Engineer: The target is an IrrE N-terminal-like domain-containing protein: MIDALIAEAEARGFNVRWHRGGPKAAWIPTRNIVTVRVGMDDATTLCALAHELGHAHYGDPPGHHGAHELRADRFAARLLVSPAEYAAAEALYGPQLSLIAHELGVTVKVLKTWITLYERTAA
The starting minibinder is: MSKEDYERIYEIAKGSGSITDLRRYLNLLNALEPDPVVEEFLRMIENGASLEEIKEAIKEFAEE

The predicted pose of the binder on its target:
Amino acid sequence: MIDALIAEAEARGFNVRWHRGGPKAAWIPTRNIVTVRVGMDDATTLCALAHELGHAHYGDPPGHHGAHELRADRFAARLLVSPAEYAAAEALYGPQLSLIAHELGVTVKVLKTWITLYERTAA
Amino acid sequence: MSKEDYERIYEIAKGSGSITDLRRYLNLLNALEPDPVVEEFLRMIENGASLEEIKEAIKEFAEE
């Protein structure tokens, strides 16, 4: 799964790399690099990759800007979570976000971001 | 998207072990390069198509 996402990003001209220590992930726009830290669990790795692919997709400049972070968070949430899969997990576990996030293979942060987006678009 | 792109999508779909994995791949693909054919595959998944139904639909495009 992550390999397929990396391959697609690289087909579009982004360079996906791995690093040790430091931040969970980073987008390095001057070198067109997305990098992800080794040694994290699968859900954290997937969500970190998806977030940085959001920055890469939008071409965000160096530095952290609140609007660009929010846009990258939304990109990851829309990429990784679907209404149908959320509904099935919620039916199984009730409104227990940590259990739903585990079932979906995402972090609780990504799930919360998605819920906020879904409530806005569903309203 | 080119014929070669749909062939690649089919190879990834054949290797997918879950509809969730395939949907996530197709979502990234469509985000990076919007395509009405990929959007139809995503619609099929949203409407409850099985992994095998999606694989067969992709196969038809890759071979046509």
How does it sit?

Analyst: Every structure and binding outcome here is predicted rather than measured. The binder's second helix lies against a mostly helical site. Its L28 nestles among target L5, E8, L53 and F75, while its R23 and R24 hydrogen-bond to the target backbone around L80. Binder R8, R23 and E33 form salt bridges with target E8, E85 and R12, respectively.

Engineer: How does L28E fare against the target?

Analyst: It is predicted to fare far worse, with no reliable pose. Leucine fills a largely hydrophobic patch, where glutamate would probably bury a charge beside the target's own acidic E8.

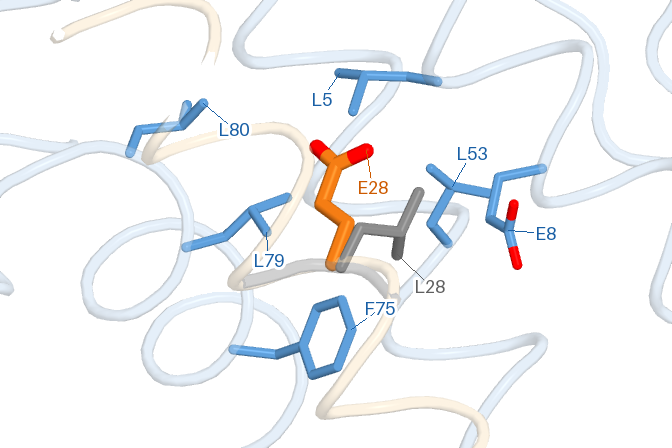
L28E laid onto the earlier pose, with the old side chain gray, the new orange, and target residues including L5, E8, L53 and F75 blue. The close-ups each come from a single predicted structure, whose polar contacts are dashed; only those that persist from model to model count as bonds in the text.

Engineer: Would binding be better or worse after R24P?

Analyst: Far worse, by prediction, and no clear placement emerges. Arginine rests against target M1 and L80 and hydrogen-bonds to the backbone of L80 and L104. Proline cannot make those bonds and may distort the helix.

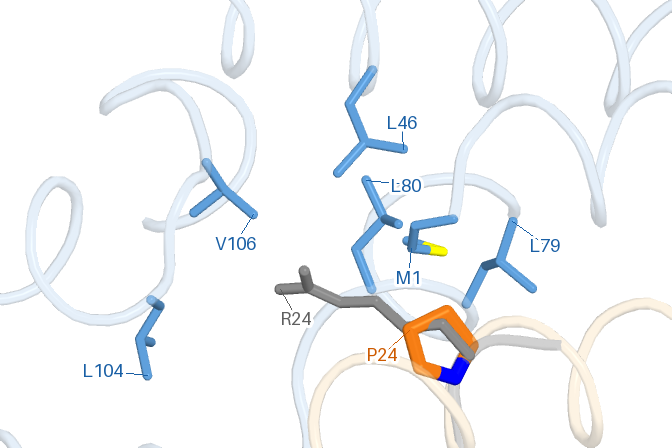
R24P laid onto the earlier pose, near target M1, L80 and L104.

Engineer: How does R24L alter the interaction?

Analyst: The predicted interaction is greatly diminished, again without a dependable pose. Leucine suits helices, so the problem is probably the loss of arginine's reach and charged tip.

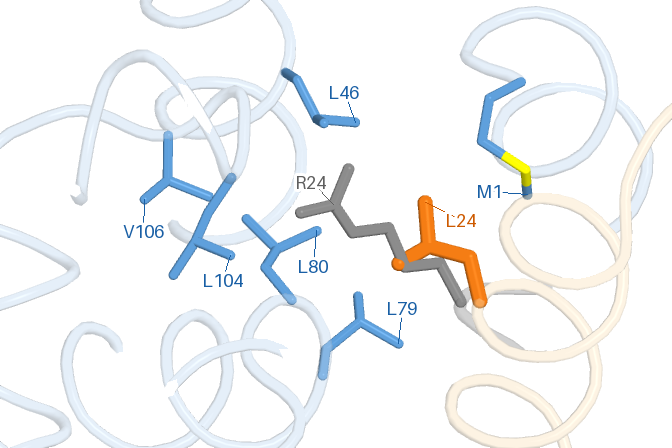
R24L beside target M1, L80 and L104.

Engineer: How does D21H/L28K fare?

Analyst: Far worse in the model, which cannot place it confidently. Binder D21 originally touches target M1. Lysine in the hydrophobic patch is a plausible cause, but this step doesn't separate the mutations.

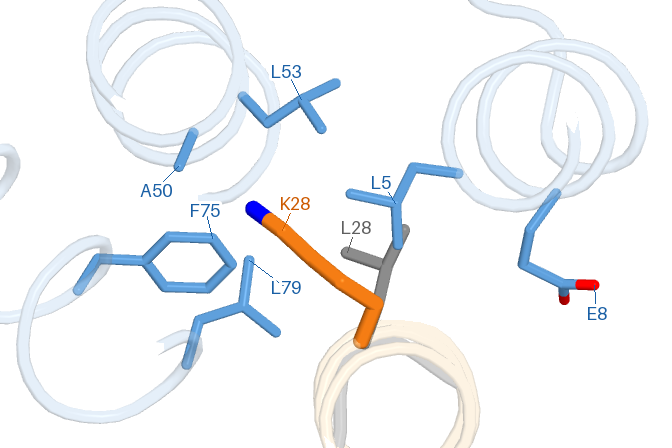
L28K laid onto the earlier pose, among target L5, L53 and F75.

Engineer: Better or worse after N27I?

Analyst: Neither, predicted binding is similar. Isoleucine still touches target L79 but cannot make asparagine's hydrogen bond to its backbone. Binder R23 shifts a backbone bond from target L80 to V81 and loses its salt bridge, with no evident net cost.

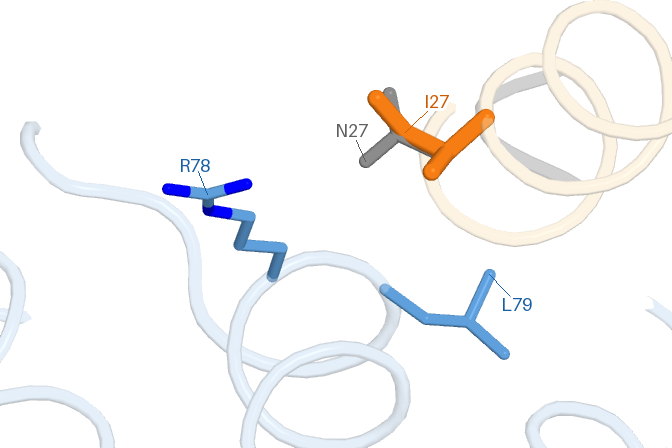
N27I beside target R78 and L79.

Engineer: What does D21I do to the interaction?

Analyst: It leaves the computed interaction about the same. Either side chain lies against target M1, suggesting that this contact needs no charge. The starting design remains the parent sequence.

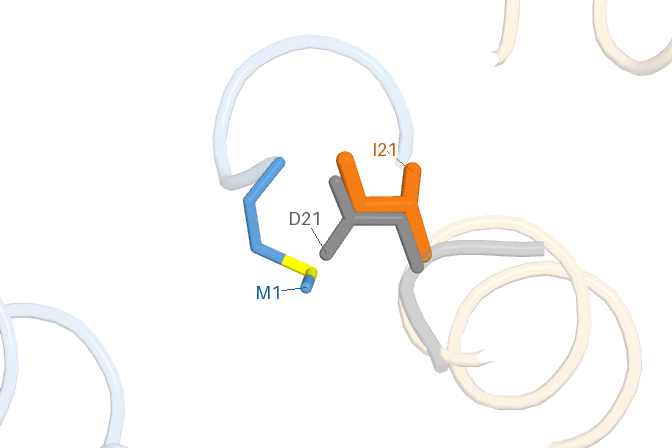
D21I beside target M1.

Engineer: How does N27A compare with the parent sequence?

Analyst: It is predicted to fare far better, and it is carried forward. Alanine gives up the hydrogen bond and only grazes target L79. Meanwhile, binder R23 settles against target E85, and E46, in the binder's third helix, gains a hydrogen bond to target S82. A smaller side chain may let its neighbours seat better.

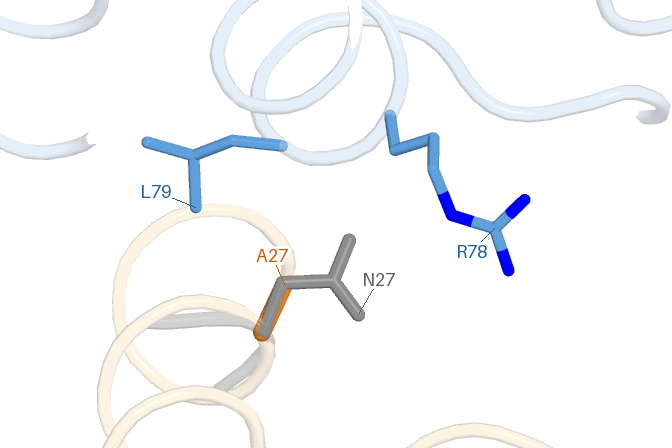
N27A beside target R78 and L79.

Engineer: Would Y25Q bind better or worse?

Analyst: Worse, the prediction says. Tyrosine lies across target A4 and E8 and hydrogen-bonds to E8, whereas glutamine keeps only the A4 contact. The ring probably supplies both a broad surface and a well-placed hydroxyl.

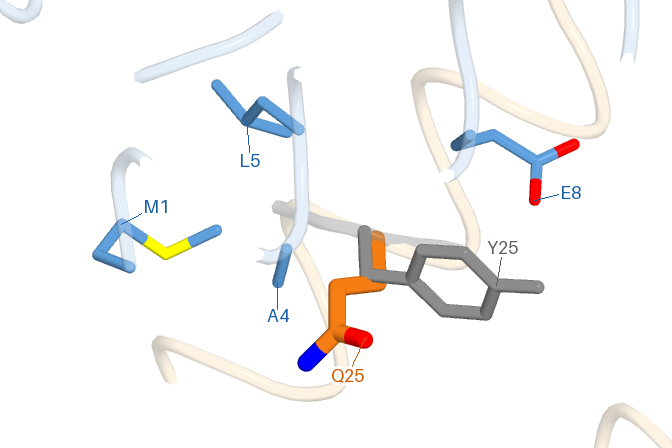
Y25Q near target A4 and E8.

Engineer: How does S16L/E64Q alter the interaction?

Analyst: The modelled interaction is enhanced, and both mutations join the parent sequence. Neither loop position had a steady contact before. Now binder L16 brushes target A4 and binder I12 also meets A4, while Q64 still has no lasting partner. Extra hydrophobic cover could explain the gain, but neither mutation can be credited alone.

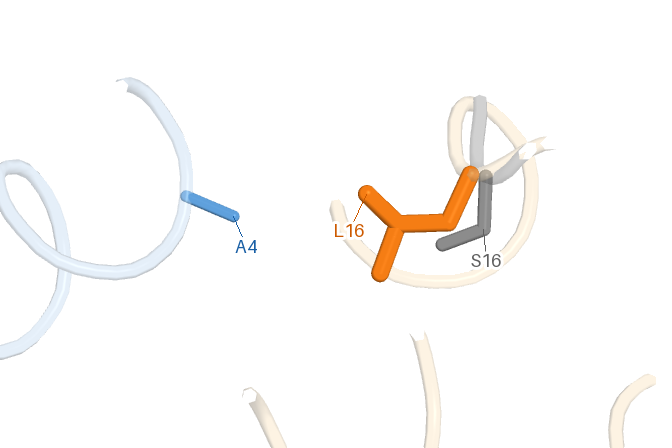
S16L beside target A4.

Engineer: How does R24K/E33S fare?

Analyst: It is expected to fare worse. Lysine still touches target M1 and L80 and adds L46, but loses arginine's hydrogen bonds to the backbone. Serine hardly reaches target R12, so that salt bridge goes too. Either loss could be responsible.

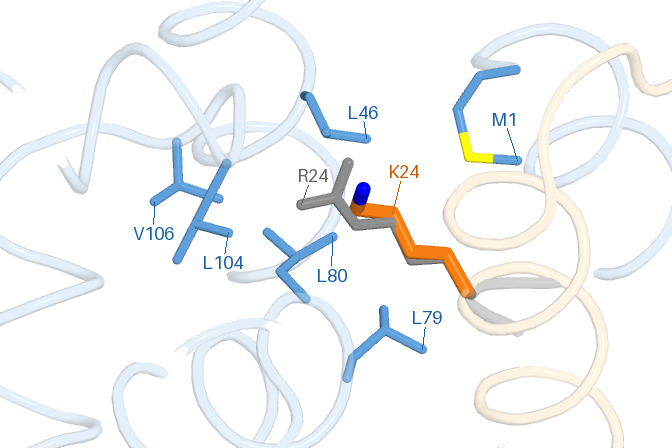
R24K near target M1, L46, L80 and L104.

Engineer: Better or worse after R23K?

Analyst: Far worse, as modelled. Lysine keeps the bond to target L79's backbone and the contact with S82, but loses the L80 bond and the E85 salt bridge. Binder E46 also loses contact with target S82 and P83. Charge alone seems insufficient, probably because arginine's forked tip can engage several partners at once.

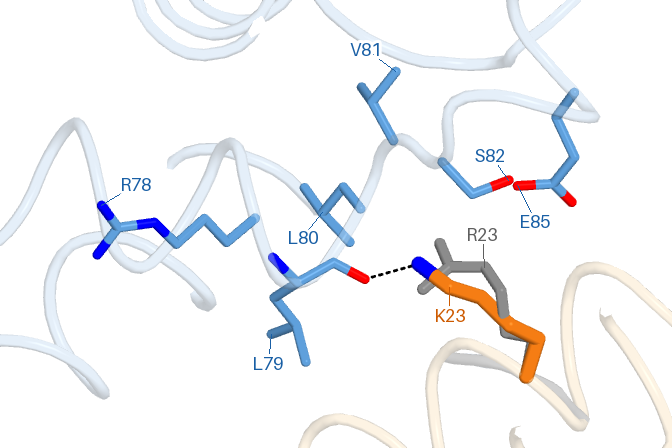
R23K near target L79, L80, S82 and E85.

Engineer: What does L29V do to the interaction?

Analyst: It enhances the predicted interaction, so valine is kept. Both residues rest against target E8, and binder R8 gains a contact with target A11. That small difference doesn't clearly explain the gain.

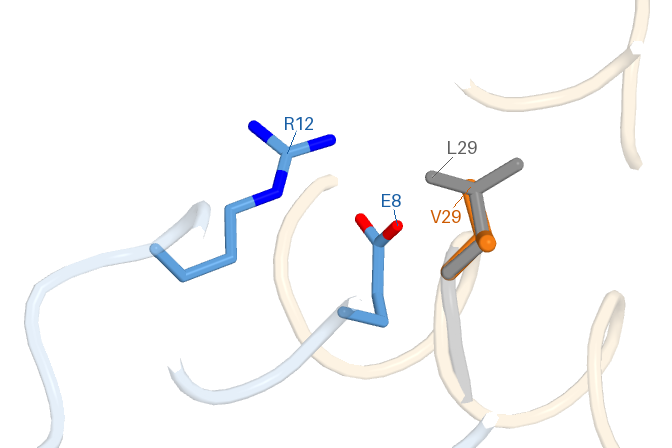
L29V beside target E8 and R12.

Engineer: How does L28V compare with this parent sequence?

Analyst: It fares worse in the prediction. Valine touches target L5 and L79 but misses E8, L53 and F75, and binder E46 loses its hydrogen bonds to target S82 and A84. Valine is hydrophobic but apparently too short for this patch.

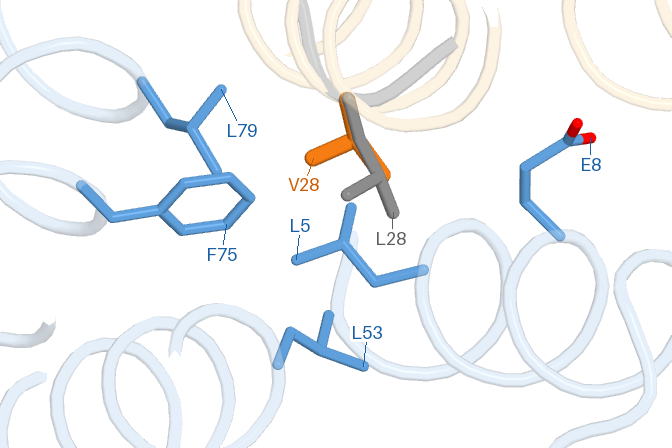
L28V among target L5, L53, F75 and L79.

Engineer: Would binding be better or worse after R8E?

Analyst: Neither, it is expected to be similar. Arginine pairs with target E8 and touches A11, but sits near the target's positive R12. Glutamate makes no steady contact, and binder Y25 loses its hydrogen bond to target E8. Lost attraction and relieved repulsion may cancel. The parent sequence keeps R8.

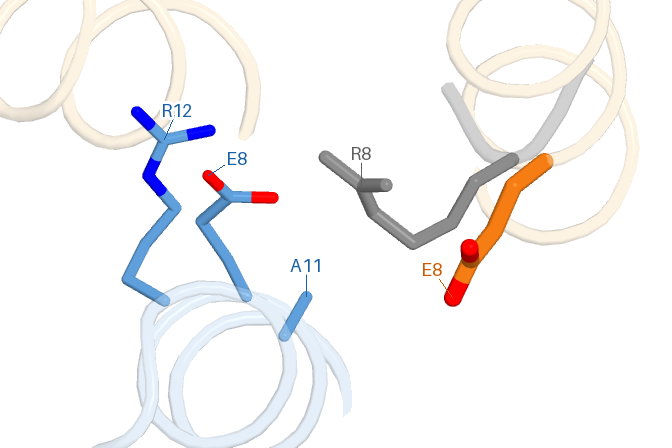
Binder R8E near target E8, A11 and R12.

Engineer: How does A27N alter the interaction?

Analyst: It leaves the predicted interaction essentially unaltered, so alanine stays. Asparagine regains its bond to target L79's backbone and binder T20 bonds to target E85, while binder E46 loses its hydrogen bonds. Given the large gain from N27A earlier, alanine's advantage seems to depend on the surrounding sequence.

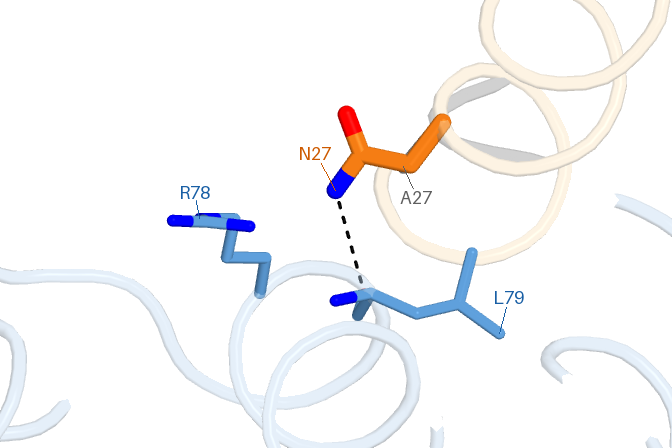
A27N beside target R78 and L79.

Engineer: How does R24K fare by itself?

Analyst: About equally, by prediction, and arginine stays. Lysine again trades the backbone bonds for contact with target L46. This points toward E33S as the cost in the earlier pair, although that step had a different parent sequence and E33S is never isolated.

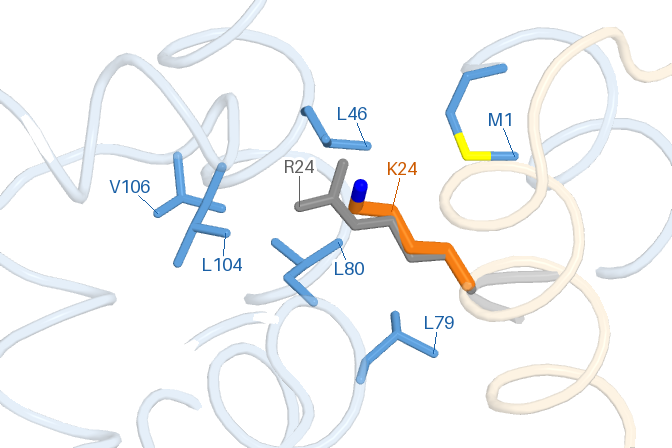
R24K beside target M1, L46, L80 and L104.

Engineer: Which design ranks highest overall?

Analyst: The one carrying S16L/N27A/L29V/E64Q, which has a confidently modelled interface and is predicted to bind far better than the start: MSKEDYERIYEIAKGLGSITDLRRYLALVNALEPDPVVEEFLRMIENGASLEEIKEAIKEFAEQ

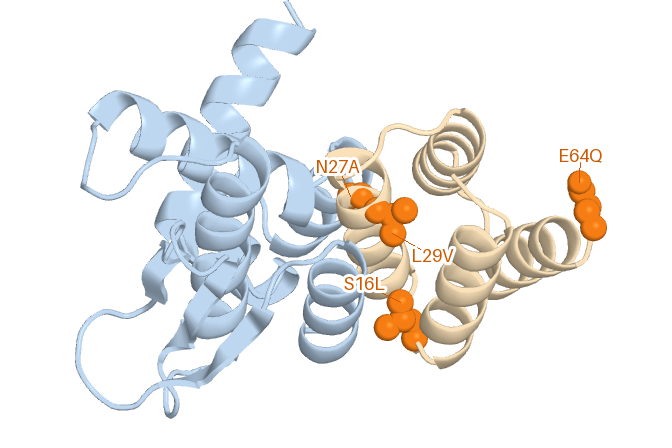
The final complex, with the target pale blue, the binder pale orange, and side chains that differ from the start as orange spheres.

Engineer: What does this target want from a binder?

Analyst: The predictions favor a helix anchored by leucine at 28, reaching target L5, L53 and F75, and arginine at 23, engaging target E85 and the nearby backbone. Binder position 24 suits a long, positive side chain, either arginine or lysine. Tyrosine is preferred to glutamine at 25, and glutamate at 33 probably helps by pairing with target R12.

Around those anchors, they favor valine at 29, the S16L/E64Q pair and, in some contexts, alanine at 27. Binder positions 8 and 21 tolerate the changes tried. They argue against charge or a shorter side chain at 28, lysine at 23, and proline or leucine at 24.